# Changing a minibinder against a HEPN domain protein

The binder covered a mostly helical surface on a HEPN domain-containing protein from Actinomycetes, where small and nonpolar residues lay among polar and charged ones.

Target sequence: MDWPRDRWIGYVSGYRKAATLIVDNVAIAGRDQDYLVYPFLMCWRHHIELQLKNLYLLLHRWHRSSAEPQRTHKISLLWHKVRPLLERACPDDDAEIVHVTRILTQLDEFDPSSEHFRYPMLNDGSDTLGTLGRIHLRGFHETMEGVANYLDAVDTGLRVMIDNRDDYERETALWSEG

Starting binder, 74 residues: SFGRKVRVMDYNVYIYKLNGYYFLFVELDDGERRFIGASDSDVSEDELRRIIALALERWERGDDRPLVLLRRRR

Predicted complex (target, then binder):
């Protein structure tokens, strides 16, 4: 990842903040859902995508294994790569991981390649907006916040565990040299 | 929902168990969750009150480093 950490965190947080502004505005104004549902879903989808890409790298750092940068935009593919690494790092999280899997599978059903959120028509001519118009924005937003908050907690926890391991090994190496 | 939520001193506190450790987050006025510390054992409500009070005092001084309570492995 080329970006400084502060700039990357701002970039990832911006999409979530935008989705929050949209859902709050629709709730207050009572209108414009038809215009705003597409960018709302794209913001959440992109936020989750960026979290998963970052978590994939962090989990490989925890496991001391080689990671290839993930080029896919498919949430299900990203999650499929993250899940086994996470299960190995966090064996207590079985219920949470099953719940996340269900939610992210559902998210992929709306736009498995990110094409639908960029264009109102699919390549086969089907109407993306008709499907999106039936989404309960507040319920979807709360579900996405649950996932995002969990992934953030995992990220924080892994960083603390890595730092703790590094501190222990530095102290152990100093004893071995002395 | 994910993790465990506890209401303490007018704050929502979220507790996530990860690899045998407990990671504590407090929800701020803007809805942002700030990491406040980690423990190698579950935290009672009385301990949460003490941890929140300490975090608030440190934040008043501009010290927002987390309270890491992890025991070193041997």
């Amino acid at each position: 990842m080329d970006w400084p950490r502060d700039r990357w965190i701002g970039y990832v947080s911006g999409y979530r903040k935008a989705a929050t502004l949209i859902v709050d505005n629709v709730a207050i104004a009572g209108r414009d859902q038809d215009y705003l549902v597409y960018p709302f879903l794209m913001c959440w989808r992109h936020h989750i995508e960026l979290q998963l890409k970052n978590l994939y790298l962090l989990l490989h750092r925890w496991h001391r294994s080689s990671a290839e940068p993930q080029r896919t935009h498919k949430i299900s593919l990203l999650w499929h790569k993250v899940r086994p690494l996470l299960e190995r790092a966090c064996p207590d999280d079985d219920a949470e991981i099953v719940h996340v899997t269900r939610i992210l599978t559902q998210l992929d059903e709306f736009d498995p390649s990110s094409e639908h959120f960029r264009y109102p028509m699919l390549n086969d001519g089907s109407d993306t907006l008709g499907t999106l118009g039936r989404i309960h924005l507040r319920g979807f937003h709360e579900t996405m916040e649950g996932v995002a908050n969990y992934l953030d907690a995992v990220d924080t926890g892994l960083r603390v565990m890595i730092d703790n391991r590094d501190d222990y090994e530095r102290e152990t190496a100093l004893w071995s040299e002395g | 929902s994910f993790g465990r939520k506890v209401r303490v001193m007018d704050y929502n506190v979220y507790i996530y168990k990860l690899n045998g450790y407990y990671f504590l987050f407090v929800e701020l006025d803007d809805g942002e969750r700030r990491f406040i510390g980690a423990s190698d054992s579950d935290v009672s409500e009385d301990e949460l009150r003490r941890i929140i009070a300490l975090a608030l005092e440190r934040w008043e001084r501009g010290d927002d480093r987390p309270l890491v309570l992890l025991r070193r492995r041997r």

At the start, the binder's strands laid Tyr16, Leu18, Phe23, Phe25, Arg33 and Phe35 along a target helix, from Asn149 to Val160. Binder Phe2 reached from a loop to target Glu96, His99, Val100, Gly146, Val147 and Tyr150.

All structures and outcomes here came from computation, not from experiment. Each step made one change to the best design so far.

## Step 1: D10E

D10E was flagged as probably making no difference to predicted affinity. Neither aspartate nor the longer glutamate made steady contact with the target from this binder loop. Binder Asn19 picked up target Ala89 without evident benefit, and the starting design was retained.

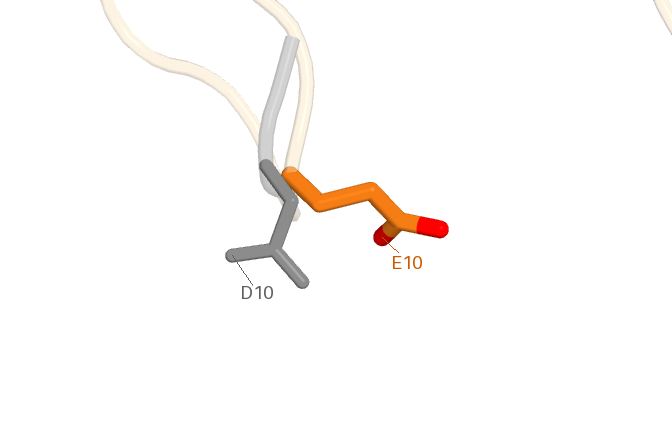
D10E, with the old side chain gray and the new one orange; target residues, otherwise blue, are too distant to appear. Only one of the repeated predictions is pictured each time, with dashes for its possible hydrogen bonds; the discussion ignores those that don't recur across predictions.

## Step 2: Y16M

Y16M was predicted to bind more loosely than the best design so far. On the binder's second strand, tyrosine had rested against target Ala153. Methionine reached both Ala153 and Val154, while binder Leu18 lost Val154. New contacts elsewhere, including a salt bridge from binder Lys17 to target Asp92, did not compensate. A broad ring may cover the small alanine better than a flexible chain does, and Tyr16 stayed.

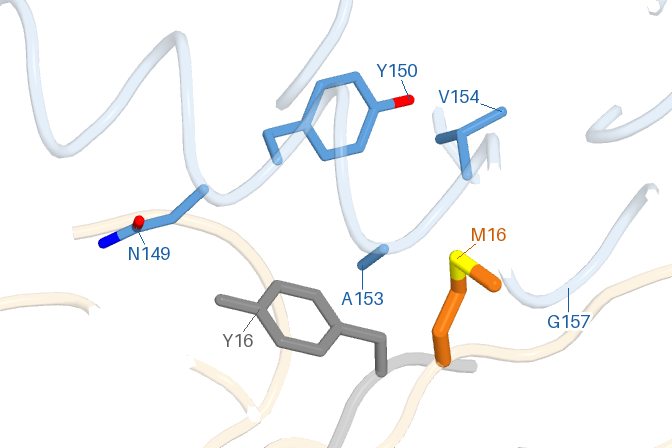
Y16M beside target Asn149, Tyr150, Ala153, Val154 and Gly157.

## Step 3: L69N

There was reason to expect stronger binding from L69N. Neither leucine nor the polar asparagine touched the target steadily from this binder loop, although binder Phe23 gained contact with target Met161. Any benefit was presumably indirect, and the contacts did not show how it arose. L69N was carried forward.

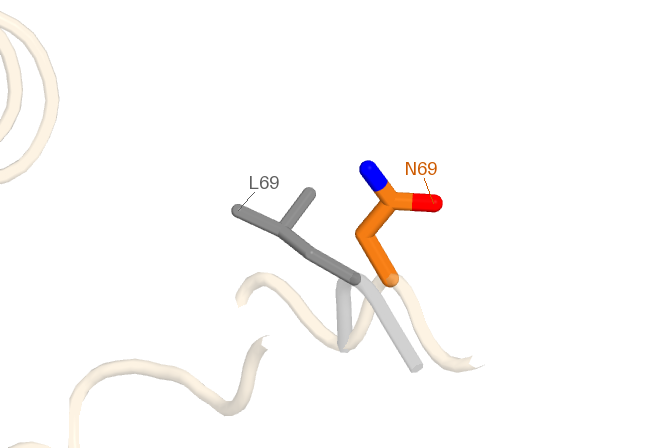
L69N, with no target residue near enough to draw.

## Step 4: F23M

As I read the prediction, F23M was a large loss for binding. Phenylalanine on the binder's third strand had covered target Gly157, Val160 and Met161; methionine traded Met161 for Thr156. Target Asn164 gained a hydrogen bond from binder Tyr21 but lost binder Leu70. Glycine leaves the helix backbone exposed, which may suit a flat ring better than a thin chain. Phe23 was kept.

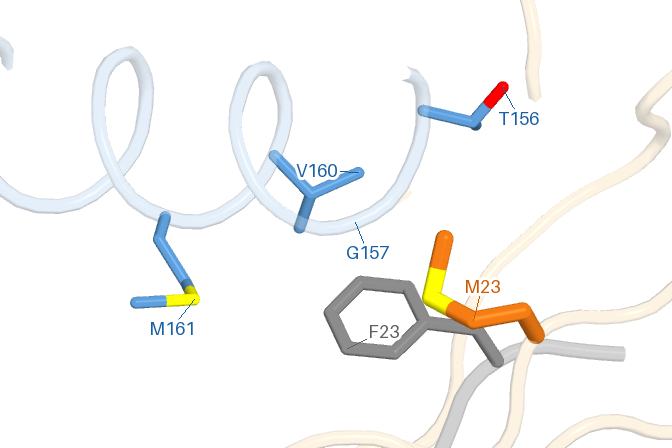
F23M against target Thr156, Gly157, Val160 and Met161.

## Step 5: F25Y

With F25Y in place, the modelled binder underperformed the best design so far. Phenylalanine on the third strand had lain against target Ala153 and Thr156. Tyrosine kept Ala153 and hydrogen-bonded to its backbone, but lost Thr156. The binder shifted, and its Phe2 left target His99, Val100 and Gly146. Accommodating the hydroxyl seemed to cost more than the new contacts returned, and the change was dropped.

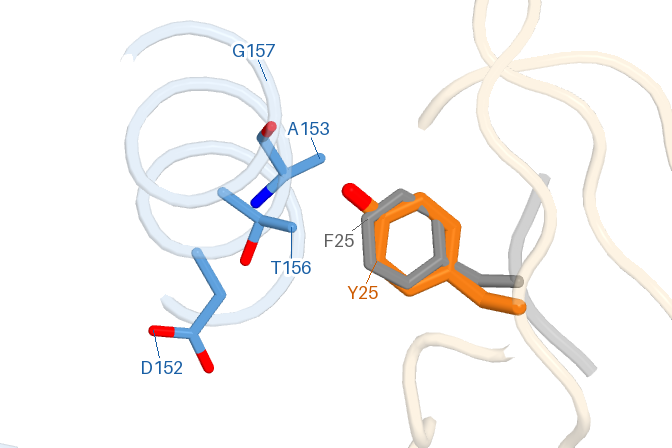
F25Y near target Asp152, Ala153, Thr156 and Gly157.

## Step 6: Y21I

Y21I registered as likely neutral for computed affinity. Tyrosine on the binder's third strand had leaned on target Met161, which isoleucine only grazed. Binder Phe23 also lost that methionine, suggesting that these particular contacts mattered little. Tyr21 remained.

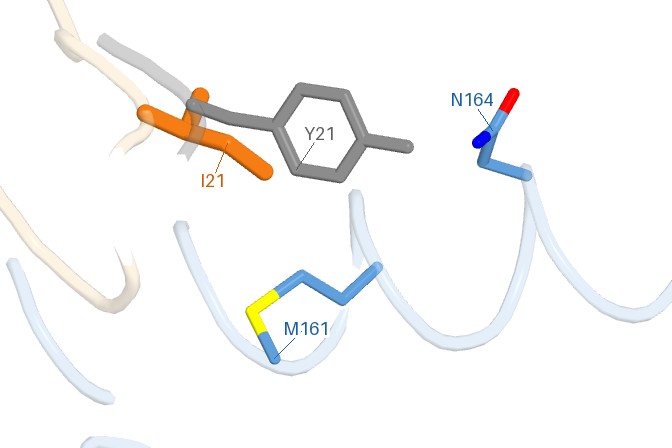
Y21I beside target Met161 and Asn164.

## Step 7: A38E

The prediction for A38E was looser binding than the best design so far. Alanine on the fourth strand had hardly reached target Val160, whereas glutamate pressed against it. Binder Tyr21 and Phe23 lost target Met161, and binder Asn19 replaced Leu18 on target Cys90. A larger, charged group beside nonpolar valine may have unsettled the packing. Ala38 stayed.

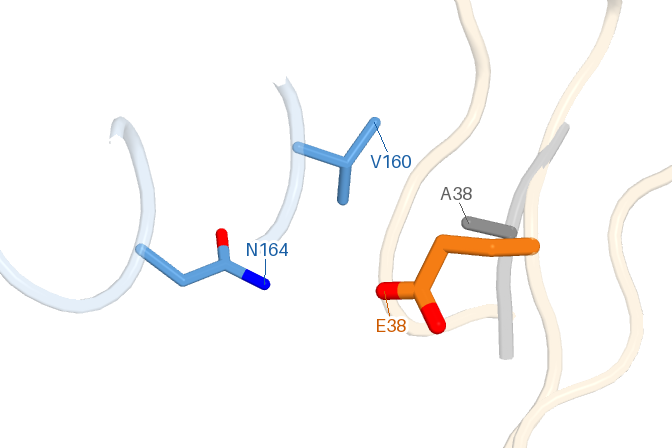
A38E near target Val160 and Asn164.

## Step 8: F23S

F23S was expected to make binding much weaker. The binder's third-strand ring had spanned target Gly157, Val160 and Met161, but small, polar serine merely brushed Gly157. Together with the methionine result, this suggested a need for a broad nonpolar face. The change was discarded.

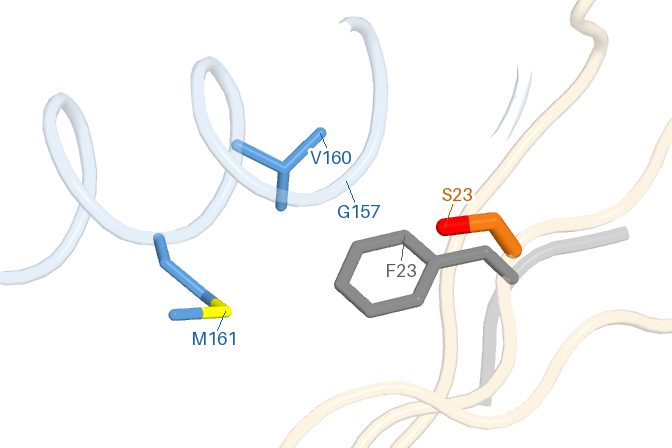
F23S against target Gly157, Val160 and Met161.

## Step 9: F2H

I took F2H to be a loss for predicted binding. From its binder loop, phenylalanine had nestled among target Glu96, His99, Val100, Gly146, Val147 and Tyr150. Histidine contacted only Glu96, adding side-chain and backbone hydrogen bonds. Such bonds compete with water and apparently could not replace the nonpolar packing. Phe2 was retained.

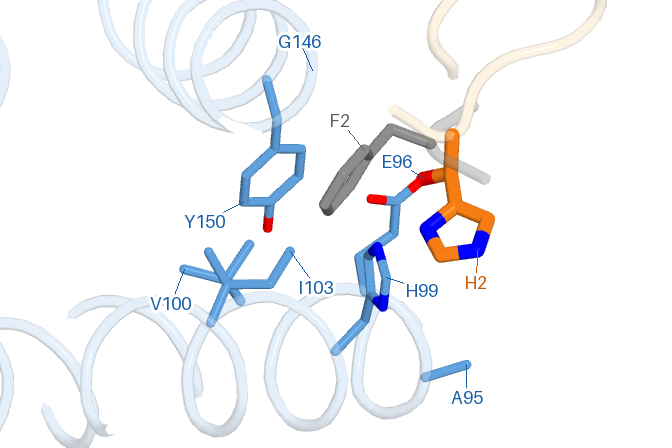
F2H among target residues including Glu96, His99, Val100, Gly146 and Tyr150.

## Step 10: R33Q

Carrying R33Q, the binder was predicted to outperform the best design so far. Both side chains lay against target Asn149 from the fourth strand. New backbone hydrogen bonds linked binder Gly3 to target Glu96, and binder Gly31 to target Arg16 and Asn149. Shorter, neutral glutamine may have let the strand settle near the positively charged target arginine. R33Q joined L69N.

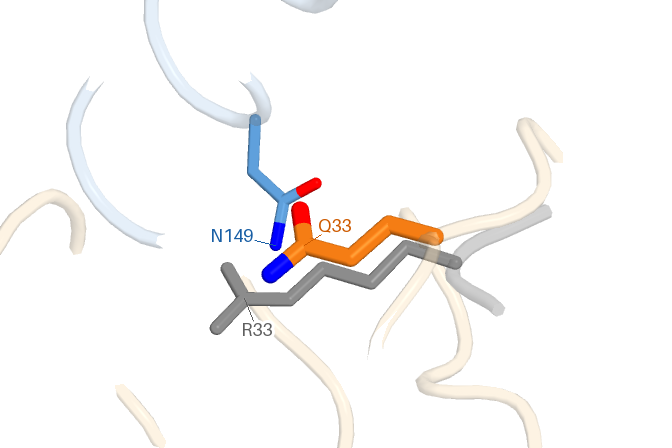
R33Q beside target Asn149.

## Step 11: R71K

R71K was marked as unlikely to alter predicted affinity. Arginine in this binder loop had only skimmed target Asn164, and lysine kept the charge without any lasting contact. There seemed little to lose, and Arg71 stayed.

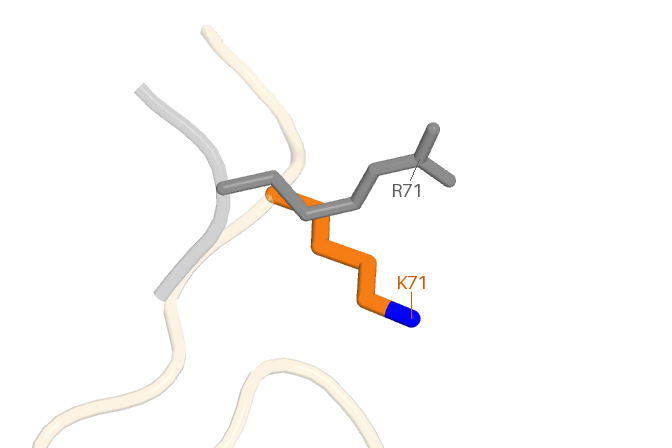
R71K, with no target residue within drawing distance.

## Step 12: L18D

L18D came out with far looser predicted binding than the best design so far. Leucine on the binder's second strand had sat against target Cys90 and Val154. With aspartate, the binder could not be placed reliably, so its new contacts were unknown. The cost of burying a charge on that nonpolar patch was a plausible cause. Leu18 was kept.

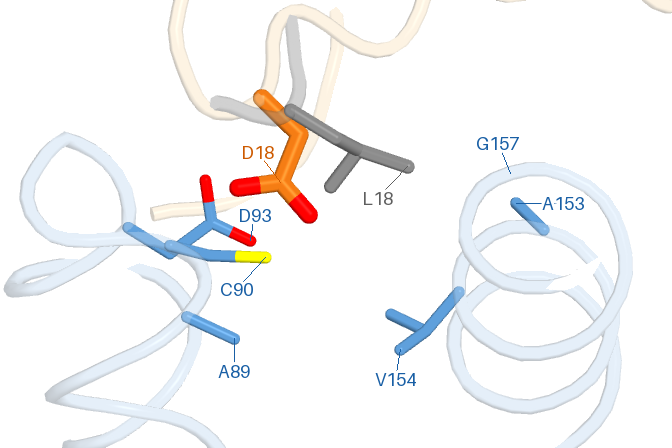
L18D laid onto the earlier design's pose, near target Ala89, Cys90, Asp93, Ala153, Val154 and Gly157.

## Step 13: D40P

The modelling gave reason to expect that D40P strengthened binding. Neither residue held a steady target contact from the fourth strand, and binder Gly31 and Arg73 lost their respective contacts with target Arg16 and Tyr168. Proline removes a charge and restricts the backbone, but the contacts did not explain the gain. D40P was carried forward.

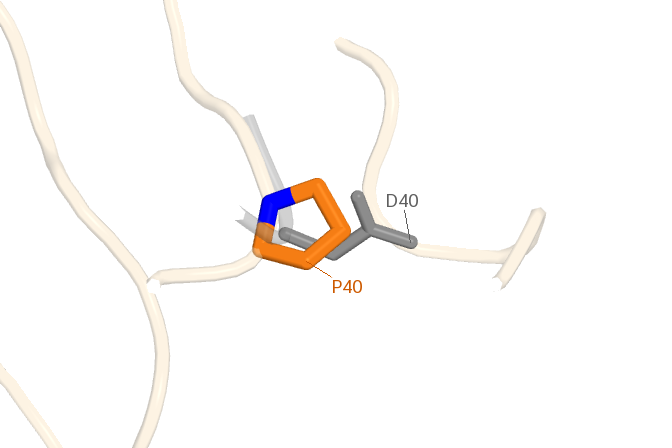
D40P, with no target residue close enough to show.

## Step 14: Q33F

To my eye, Q33F made no real difference to predicted binding. Phenylalanine on the fourth strand met target Asn149, as glutamine had. The binder shifted: its Phe2 exchanged target Glu96, His99 and Val100 for Asn149 and Ala153, and its Tyr16 hydrogen-bonded to target Asp93. The tie suggested that removing arginine had mattered more than adding glutamine. Gln33 remained.

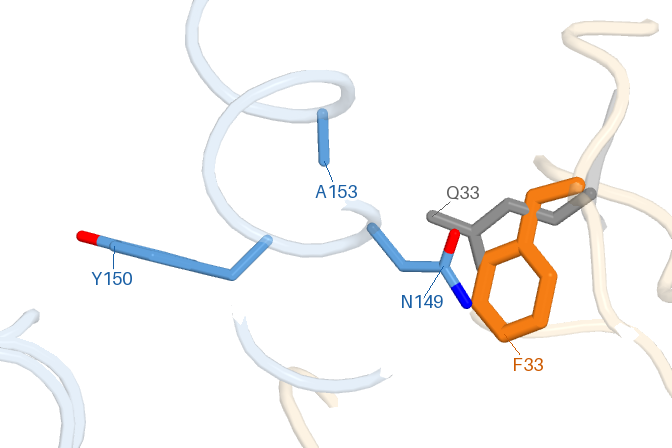
Q33F near target Asn149, Tyr150 and Ala153.

## Step 15: R71Y

With R71Y in place, the binder roughly matched the best design so far in computed binding. The aromatic ring, like arginine, found no steady target partner from this loop. The backbone hydrogen bond from binder Gly31 to target Arg16 returned without apparent benefit, and the change was not kept.

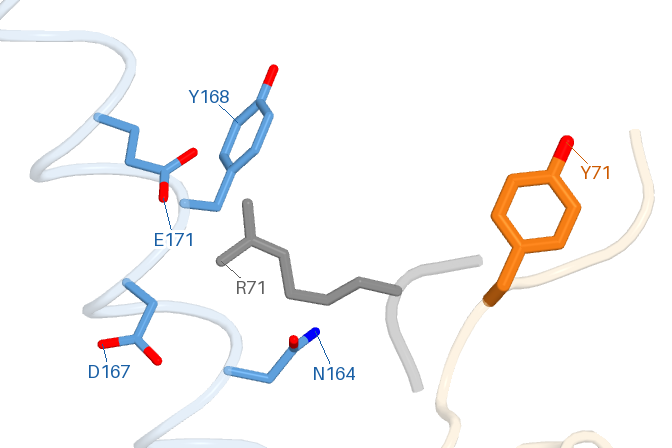
R71Y with target Asn164, Asp167, Tyr168 and Glu171.

## Step 16: Y21F

Y21F was flagged as probably neutral for predicted affinity. Either ring rested on target Met161 from the third strand, so the hydroxyl appeared dispensable, consistent with the tolerance of isoleucine. Binder Gly31 again bonded to target Arg16. Tyr21 stayed.

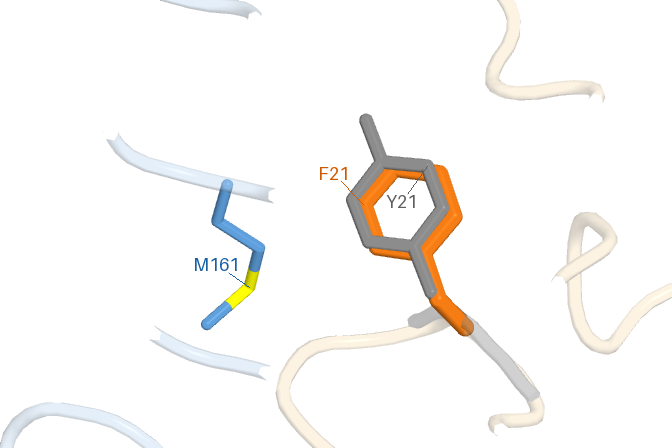
Y21F beside target Met161.

## Step 17: R71L

R71L was computed to bind about on par with the best design so far. Replacing the loop's charged arginine with nonpolar leucine left it without steady target contact, although binder Gly31 regained target Arg16. The change was set aside.

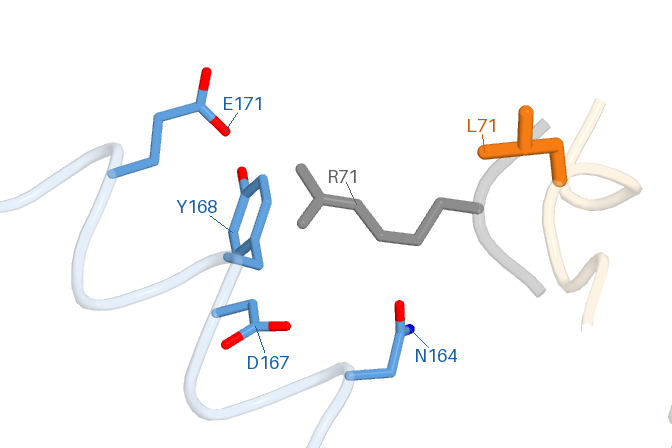
R71L with target Asn164, Asp167, Tyr168 and Glu171.

## Step 18: R71V

R71V was expected to leave binding neither stronger nor weaker. Short, branched valine engaged the target no more than arginine had. This binder loop position seemed indifferent to the side chains tried, and Arg71 was retained.

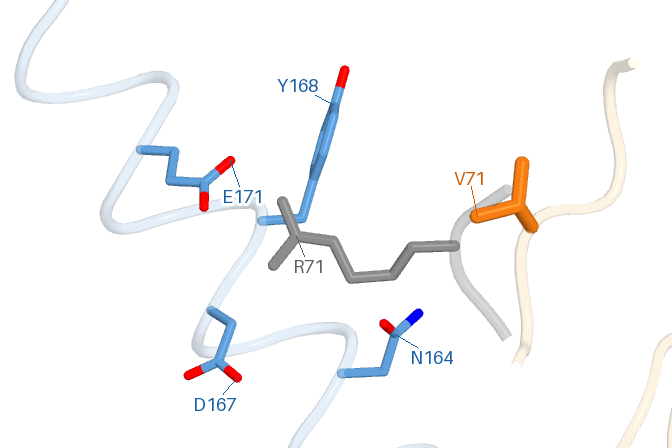
R71V with target Asn164, Asp167, Tyr168 and Glu171.

## The final design

The best design overall came from step 13 and combined L69N, R33Q and D40P. It was predicted to bind far better than the start. Its confidently modelled interface included backbone hydrogen bonds from binder Gly3 and Gly31 to target Glu96 and Asn149, respectively, and a salt bridge from binder Glu32 to target Lys17.

Final sequence: SFGRKVRVMDYNVYIYKLNGYYFLFVELDDGEQRFIGASPSDVSEDELRRIIALALERWERGDDRPLVNLRRRR

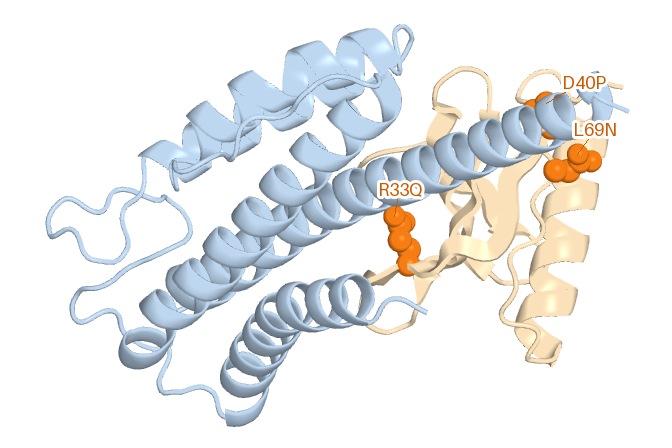
The final complex, with the target pale blue, the binder pale orange and side chains that differ from the start as orange spheres.

## What this target wants from a binder

The predictions favored a nonpolar, largely aromatic binder face: Phe23 over target Gly157 and Val160, Leu18 against Cys90 and Val154, Tyr16 and Phe25 around Ala153, and Phe2 between the helices bearing Val100 and Tyr150. Replacing binder Leu18 or Phe23 cost the most. Binder Phe35 and Leu70 also covered target Val160 but were never varied.

The predictions disfavored methionine in place of the rings at binder positions 16 and 23, acidic residues at 18 and 38, and added polarity at 2, 23 and 25, even where new hydrogen bonds formed. Positions 21 and 71 tolerated everything tried. The predicted gains came from leaving the nonpolar face intact and changing its surroundings, with neutral glutamine at binder position 33 and, away from direct contact, proline at 40 and asparagine at 69.